# Substitutions in a nanobody designed against Bullifex holo-ACP synthase

The target was holo-[acyl-carrier-protein] synthase from Bullifex, or possibly one domain of it. Enzymes of this family attach a phosphopantetheine arm to acyl carrier protein.

Target sequence: MLSTGIDIVKNSRFDNISDRLRDHLFTDYEIENSNGKSEYYASRFASKEAFVKALGTGFIKNITPKCIEVRKNSNNQPYLVLTKDILDMIGSREVSLSISHEKEYSVAMVVIS

Starting nanobody: QVQLQESGGGLVQAGGSLRLSCAASRSLSRALFLNWYRQPPGMQRELVATIIDGVITKYADSVKGRFTISRDRARNTVYLQMNSLKPEDTGVYYCNAAFFDREEIDLYEYWGQGTQVTVSS

The two are predicted to dock like this:
């Protein structure tokens, strides 16, 4: 059974994010690779939101934004690195992520199959 | 809206203990951060202890090993147990709860009025 989630985020929401909130929403890897860019943060947040929508849980006590890390492969394709607890929850299913940008917004879609 | 009310402050001799309480008018179960701040005389307010995501506790270096933050989910109450108090711990202690605003990517914070803690030498 296919599970899907989509999320859209205004990039400027991340222009003045506090350090405490940034550190809660993003992994050290994501922060180190951001160059401080709001679009980078927005796209990663949208990806995490889309994932938890596809999973059907939203962000809850054991599924936080730091449990979901967005990376890109050598072909510049985005993918998710997930904690062991989340991997155990999804089992043998695969996770696909796509990210797009337009003007002020970032959008992400996740399919769990 | 969340209203926070601190209690349990007072005058205590160095080496003594106090337990601060922060009663909330609504559930704190969805708070991203539950915090105790303090403001020493003539100084800026500083974070003393925090509960992150309801489970992870962290402390300022100056209070590690002496202070413990905890919560009672049923009573919507946050506590600060302060042991081995020093004159440097003197100040107004504030309870703070911060909730994540997903639409604005920001924190909605609520503050108590503060409770005075005075540690005499």
């Amino acid at each position: 059974m296919l599970s899907t989630g989509i999320d859209i985020v205004k990039n400027s929401r991340f222009d003045n994010i506090s350090d405490r909130l940034r550190d809660h929403l993003f992994t050290d890897y994501e922060i180190e690779n951001s160059n401080g860019k709001s679009e980078y943060y927005a796209s990663r947040f949208a990806s995490k939101e889309a994932f938890v929508k596809a999973l059907g849980t939203g962000f809850i006590k054991n599924i936080t934004p730091k449990c979901i890390e967005v990376r890109k492969n050598s072909n510049n394709q985005p993918y998710l690195v997930l904690t062991k607890d989340i991997l155990d929850m999804i089992g043998s299913r695969e996770v696909s992520l796509s990210i797009s940008h337009e003007k002020e917004y970032s959008v992400a879609m996740v399919v769990i199959s | 809206q969340v209203q926070l009310q601190e209690s349990g402050g007072g005058l205590v001799q160095a080496g003594g203990s106090l337990r601060l309480s922060c009663a909330a008018s609504r559930s704190l179960s969805r708070a991203l951060f539950l915090n105790w701040y303090r403001q020493p005389p003539g100084m800026q307010r500083e974070l003393v202890a925090t509960i992150i995501d309801g489970v992870i506790t962290k402390y300022a270096d100056s209070v590690k090993g002496r202070f413990t933050i905890s919560r009672d989910r049923a009573r919507n109450t946050v506590y600060l147990q302060m042991n081995s108090l020093k004159p440097e711990d003197t100040g107004v202690y504030y309870c703070n709860a911060a909730f994540f605003d997903r639409e604005e990517i920001d924190l909605y914070e609520y503050w108590g009025q503060g409770t005075q803690v005075t540690v005499s030498s």

The site combined helical residues (R13, F14, R20, L21, H24, L25, F45, E49, P65) with loop residues (I17, S18 and F59 through T64), offering both hydrophobic and charged surface. Numbering runs sequentially along each chain and follows no antibody scheme.

All structures and binding effects here were computed, and none was measured. Each variant carried substitutions in the nanobody and was compared with the parent sequence, meaning the best design up to that point.

## 1. F33Y/L107F

F33Y/L107F was strongly disfavored by the calculation and had no reliable binding pose. In the parent, F33 of CDR1 rested against target R20, while L107 of CDR3 only grazed target S18 and L21. The added hydroxyl or the new ring may have been hard to accommodate, but their effects could not be separated.

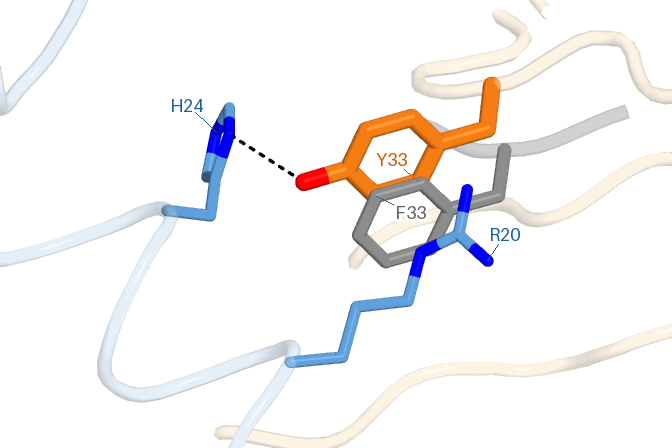
F33Y is shown near target R20 and H24, with the old side chain gray, the new one orange and target residues blue. In every panel, a dashed line is a polar contact in that particular model; the description keeps to bonds found in a majority of the models.

## 2. L32Q/E104Q

L32Q/E104Q was predicted to bind far more weakly, and its placement was uncertain. L32 in CDR1 had lain against target H24, whereas E104 in CDR3 hardly reached target R13. Making a hydrophobic contact polar could have been costly, as could removing a negative charge near an arginine.

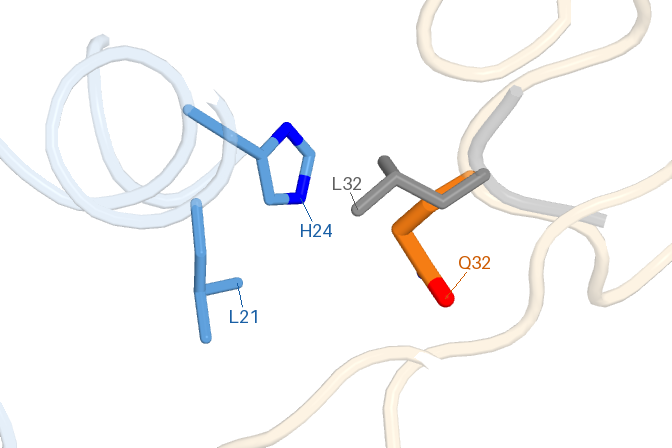
L32Q is shown with target L21 and H24.

## 3. I105N

I105N was heavily disfavored by the calculation, leaving no dependable pose. I105 in CDR3 had nestled among target R13, F14, I17 and F45. This largely hydrophobic pocket probably offered an asparagine amide little compensation for shedding its water.

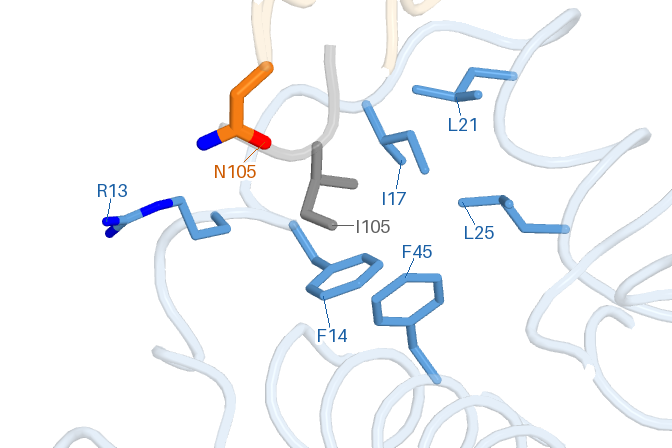
I105N is overlaid on the parent's pose beside target R13, F14, I17, L21, L25 and F45.

## 4. D53Y/E103I

D53Y/E103I was predicted to bind more weakly and could not be placed with confidence. D53 in CDR2 had hydrogen-bonded to target H24, and E103 in CDR3 had made a backbone hydrogen bond with target R13. Both acids became bulkier, less polar residues, and either change might have disturbed those bonds.

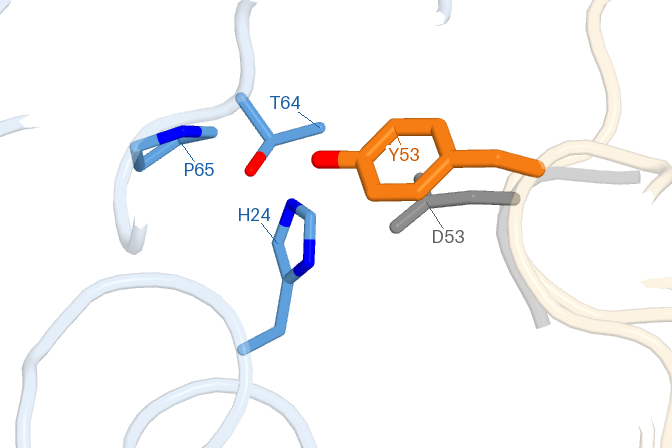
D53Y is shown near target H24, T64 and P65.

## 5. F100Y/E103D

F100Y/E103D was neither favored nor disfavored by the calculation. F100 in CDR3 had contacted target L21, L25 and F45, while Y100 retained only L21. D103 preserved the backbone hydrogen bond with target R13, consistent with that bond not requiring glutamate's length.

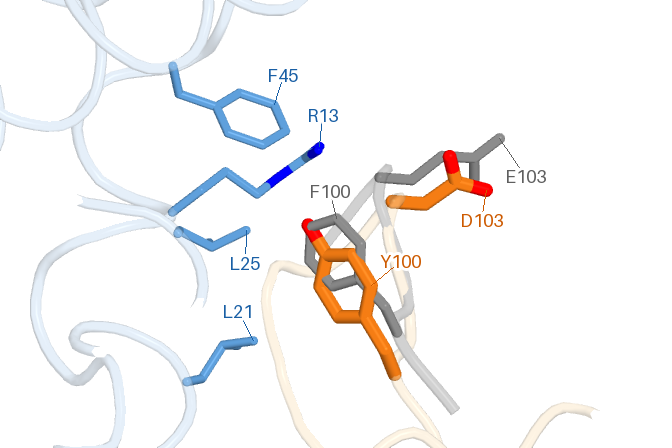
F100Y and E103D appear with target R13, L21, L25 and F45.

## 6. D53P

D53P was predicted to bind much more weakly, with no trustworthy pose. Proline could not replace aspartate's hydrogen bond to target H24. It also restricts the backbone and lacks an amide hydrogen, so it may have distorted CDR2.

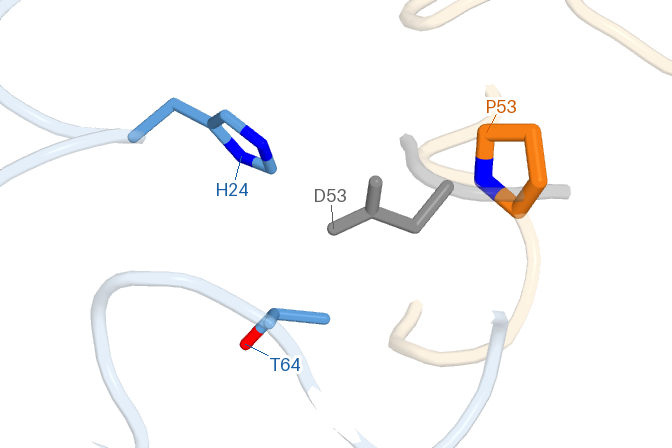
D53P is superimposed on the parent's pose near target H24 and T64.

## 7. F33P/E104G

The calculation strongly disfavored F33P/E104G and settled on no clear pose. The pair removed the ring lying against target R20 and the acid at the edge of target R13. Proline stiffens a backbone and glycine loosens it, so either loop might also have changed shape.

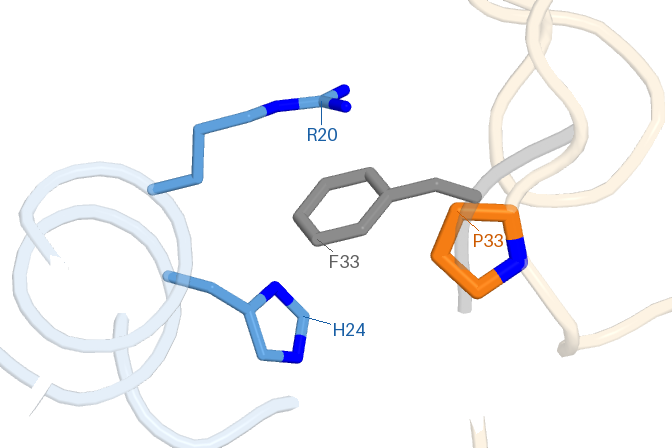
F33P is overlaid on the parent's pose beside target R20 and H24.

## 8. F100V/I105L

F100V/I105L was predicted to bind far more weakly and lacked a credible pose. Together, F100 and I105 had covered the hydrophobic patch around target F45. Valine shortened one side chain and leucine moved the branch of the other, suggesting that hydrophobicity without the matching shape was insufficient.

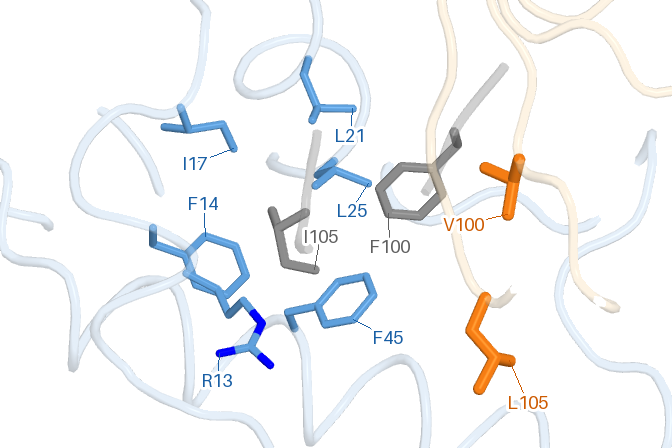
F100V and I105L are superimposed on the parent's pose with target R13, F14, I17, L21, L25 and F45.

## 9. F33L

F33L was sharply disfavored by the calculation, and no reliable pose emerged. This substitution isolated the position facing target R20. Leucine stayed hydrophobic but lacked the flat aromatic face that can lie along an arginine, which may explain the loss.

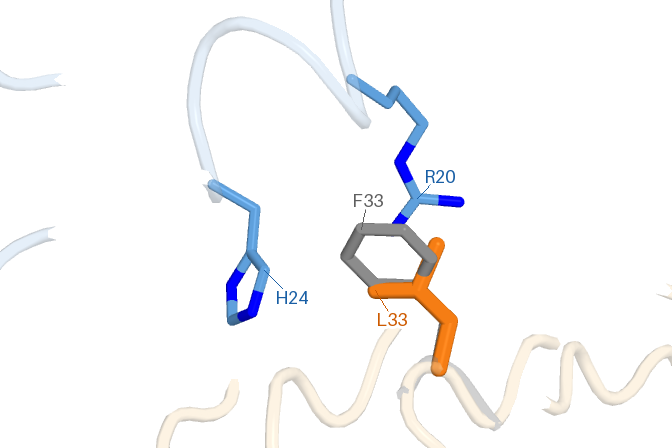
F33L is overlaid on the parent's pose near target R20 and H24.

## 10. D53Q/V55Y

D53Q/V55Y was predicted to bind more tightly and became the parent sequence. Position 53 traded its hydrogen bond with target H24 for one to the backbone of target I60. Y55 kept valine's contact with target K61 and added a hydrogen bond to the backbone of target N62, while binder E104 settled against target R13. Longer polar side chains apparently reached the target loop, though neither could be credited alone.

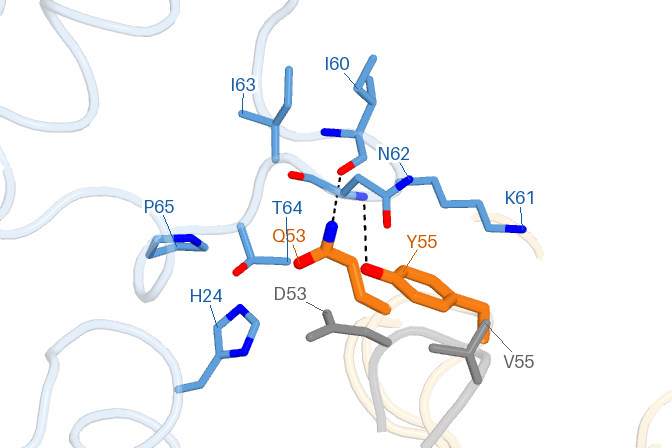
D53Q and V55Y are shown with target H24 and the stretch from I60 to P65.

## 11. D106S

D106S was favored by the calculation and was carried forward. Both aspartate and serine at this CDR3 position only brushed target L21. Elsewhere, binder Q53 gained a hydrogen bond to the backbone of target I63, and binder E104 lost its packing against target R13. Removing a charge beside a hydrophobic surface may have helped, but the local contacts did not explain the gain.

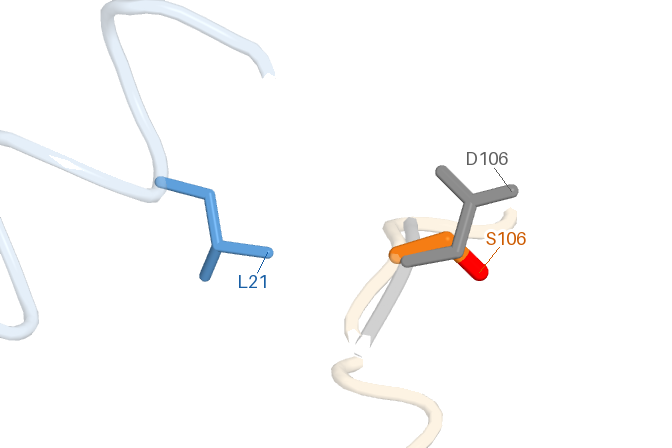
D106S is shown beside target L21.

## 12. Q53D

Q53D was predicted to bind about as tightly as the parent, which was retained. Q53 had hydrogen-bonded to the backbone of target I60 and I63 and rested on T64, whereas D53 only skimmed target H24 and T64. Glutamine's richer contacts therefore brought no clear computed advantage in this background.

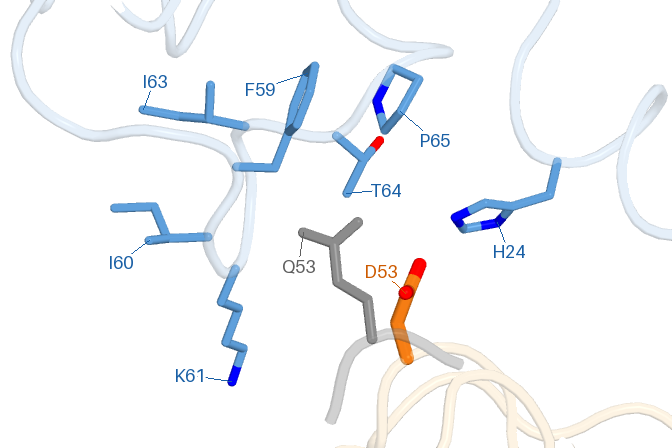
Q53D appears with target H24, F59, I60, K61, I63, T64 and P65.

## 13. F33L

F33L, now in the updated parent, was predicted to bind much more weakly and again gave no dependable pose. F33 had by then been contacting target H24 as well as R20. The repeated result suggested that the changes in CDR2 and CDR3 had not relieved the need for this ring.

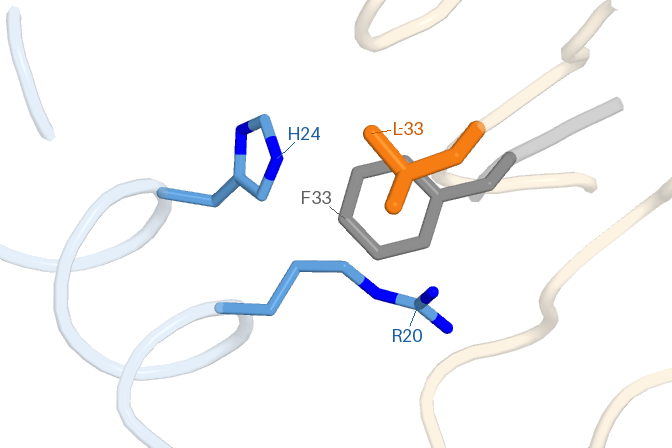
F33L is shown with target R20 and H24.

## 14. I105L

I105L was strongly disfavored by the calculation. Leucine still contacted target R13, F14 and F45 but lost I17, and binder Q53 lost its hydrogen bond to the backbone of target I63. Because leucine and isoleucine are isomers, the penalty pointed to shape: branching next to the backbone probably suited this pocket.

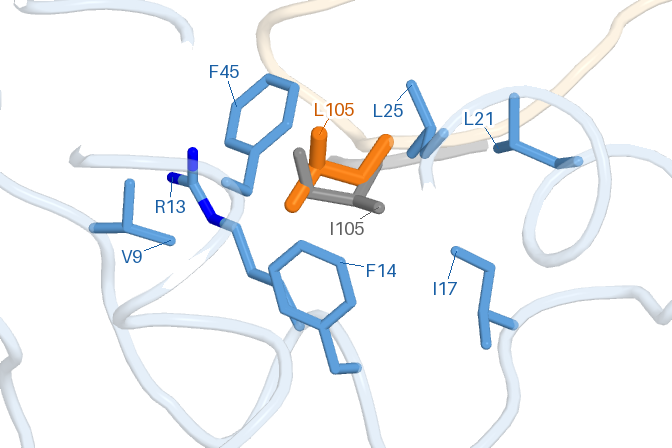
I105L is shown among target V9, R13, F14, I17, L21, L25 and F45.

## 15. S29D/Y55V

S29D/Y55V was predicted to bind more tightly and became the parent sequence. Position 29 in CDR1 made no steady target contact before or after. The restored V55 kept its contact with target K61 but gave up tyrosine's bond to the N62 backbone. Binder Q53 gained packing against target H24 and exchanged its bond to the target I60 backbone for one to that of K61. This rearrangement, or the added negative charge facing a fairly basic site, might have helped, but the substitutions were not tested separately.

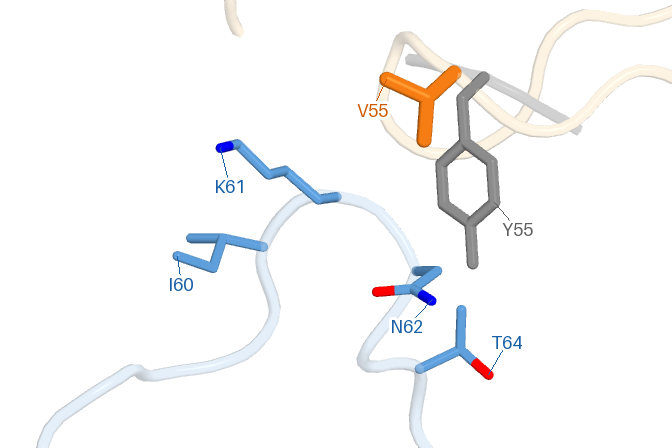
Y55V is shown with target I60, K61, N62 and T64.

## 16. L32Y/R102M

The calculation heavily disfavored L32Y/R102M, whose pose was uncertain. L32 had lain against target H24, and R102 in CDR3 had formed a salt bridge with target E49. Uncharged methionine could not keep that bridge, although crowding by tyrosine was also a possible cause.

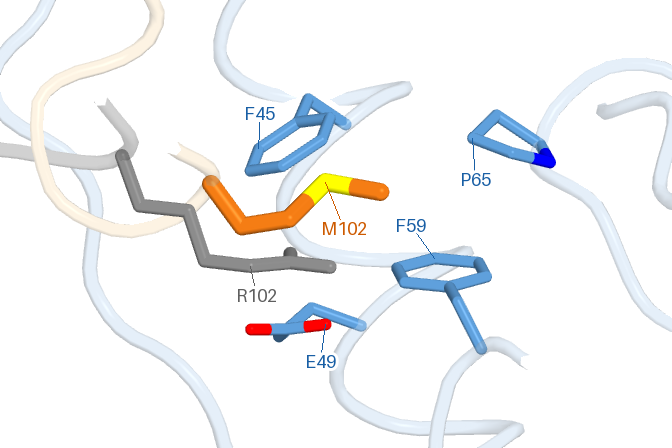
R102M is shown near target F45, E49, F59 and P65.

## 17. F100Y

F100Y alone left predicted binding essentially unchanged and was not adopted. Tyrosine kept the contact with target L21 but lost F45. Binder L107 gained packing against target R20, while binder R102 came close to the like-charged target K53. The position apparently tolerated a hydroxyl on its ring, perhaps because gains and losses balanced.

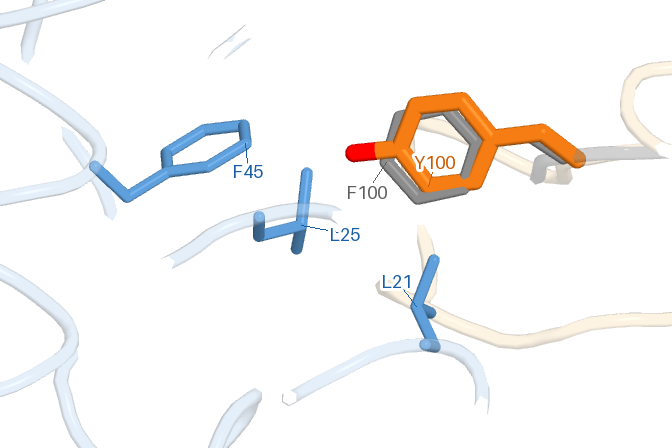
F100Y is shown with target L21, L25 and F45.

## 18. I105F

I105F was predicted to bind far more weakly. Like leucine, phenylalanine retained target R13, F14 and F45 but missed I17. Binder F100 also lost target F45, and binder Q53 lost target F59 and its bond to the K61 backbone. The larger ring probably fitted poorly enough to shift the wider interface.

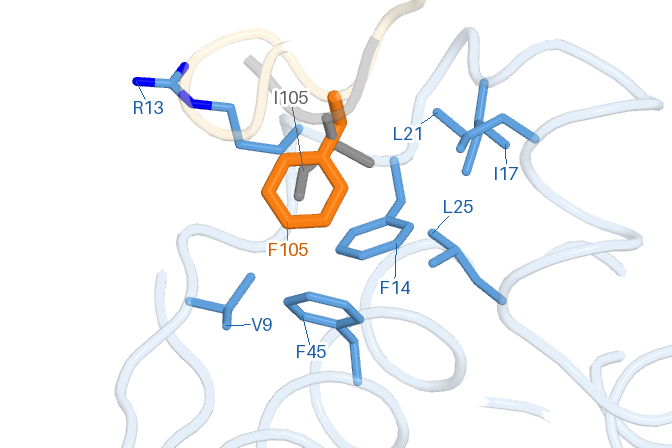
I105F is shown among target V9, R13, F14, I17, L21, L25 and F45.

## 19. F33K/N35T

F33K/N35T was strongly disfavored by the calculation and yielded no reliable pose. F33 had rested against target R20 and H24, and N35 had hydrogen-bonded to R20. Lysine may have repelled that arginine, and threonine may have been too short to bond with it.

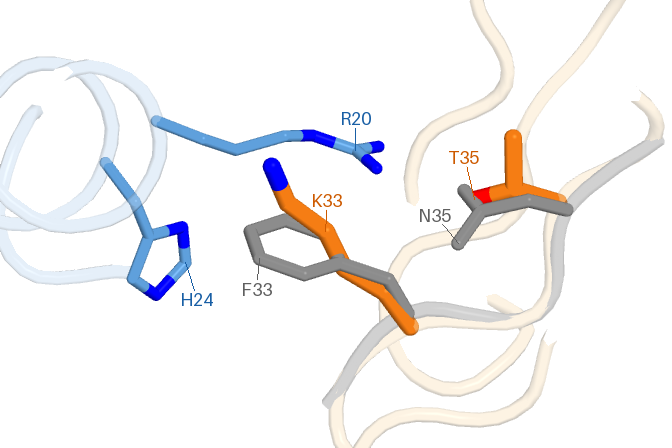
F33K and N35T are overlaid on the parent's pose beside target R20 and H24.

## The final design and the target's preferences

The best design was variant 15, which differed from the start by S29D/D53Q/D106S. It was predicted to bind far more tightly than the starting nanobody, with a confidently modelled interface.

Final nanobody: QVQLQESGGGLVQAGGSLRLSCAASRSLDRALFLNWYRQPPGMQRELVATIIQGVITKYADSVKGRFTISRDRARNTVYLQMNSLKPEDTGVYYCNAAFFDREEISLYEYWGQGTQVTVSS

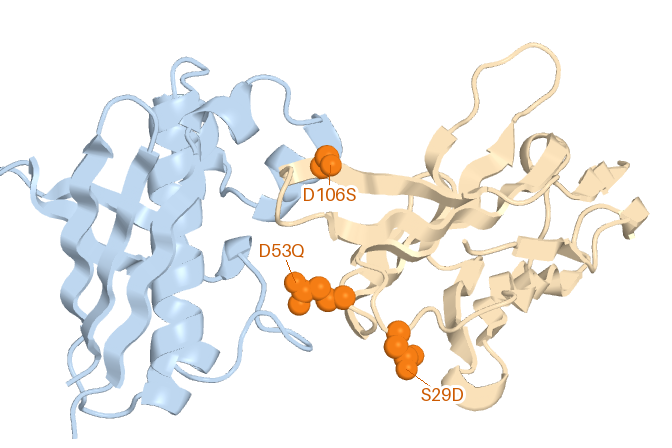
The final complex is shown with the target pale blue, the nanobody pale orange and side chains that differ from the start as orange spheres.

The predictions most clearly favored keeping binder I105 in the pocket formed by target R13, F14, I17 and F45, and binder F33 against target R20 and H24. Position 100 accepted either phenylalanine or tyrosine against target L21. Binder L32 on target H24, N35 and T50 bonding to target R20, and R102 paired with target E49 also carried the modelled interface, although none was tested alone.

At the edges, the predictions favored serine over aspartate at binder position 106 and accepted either acid at 103. Glutamine or aspartate served at 53, and valine was sufficient at 55 against target K61. They argued against proline at 53, against replacing F33, and against polar, bulkier or differently branched substitutes for I105.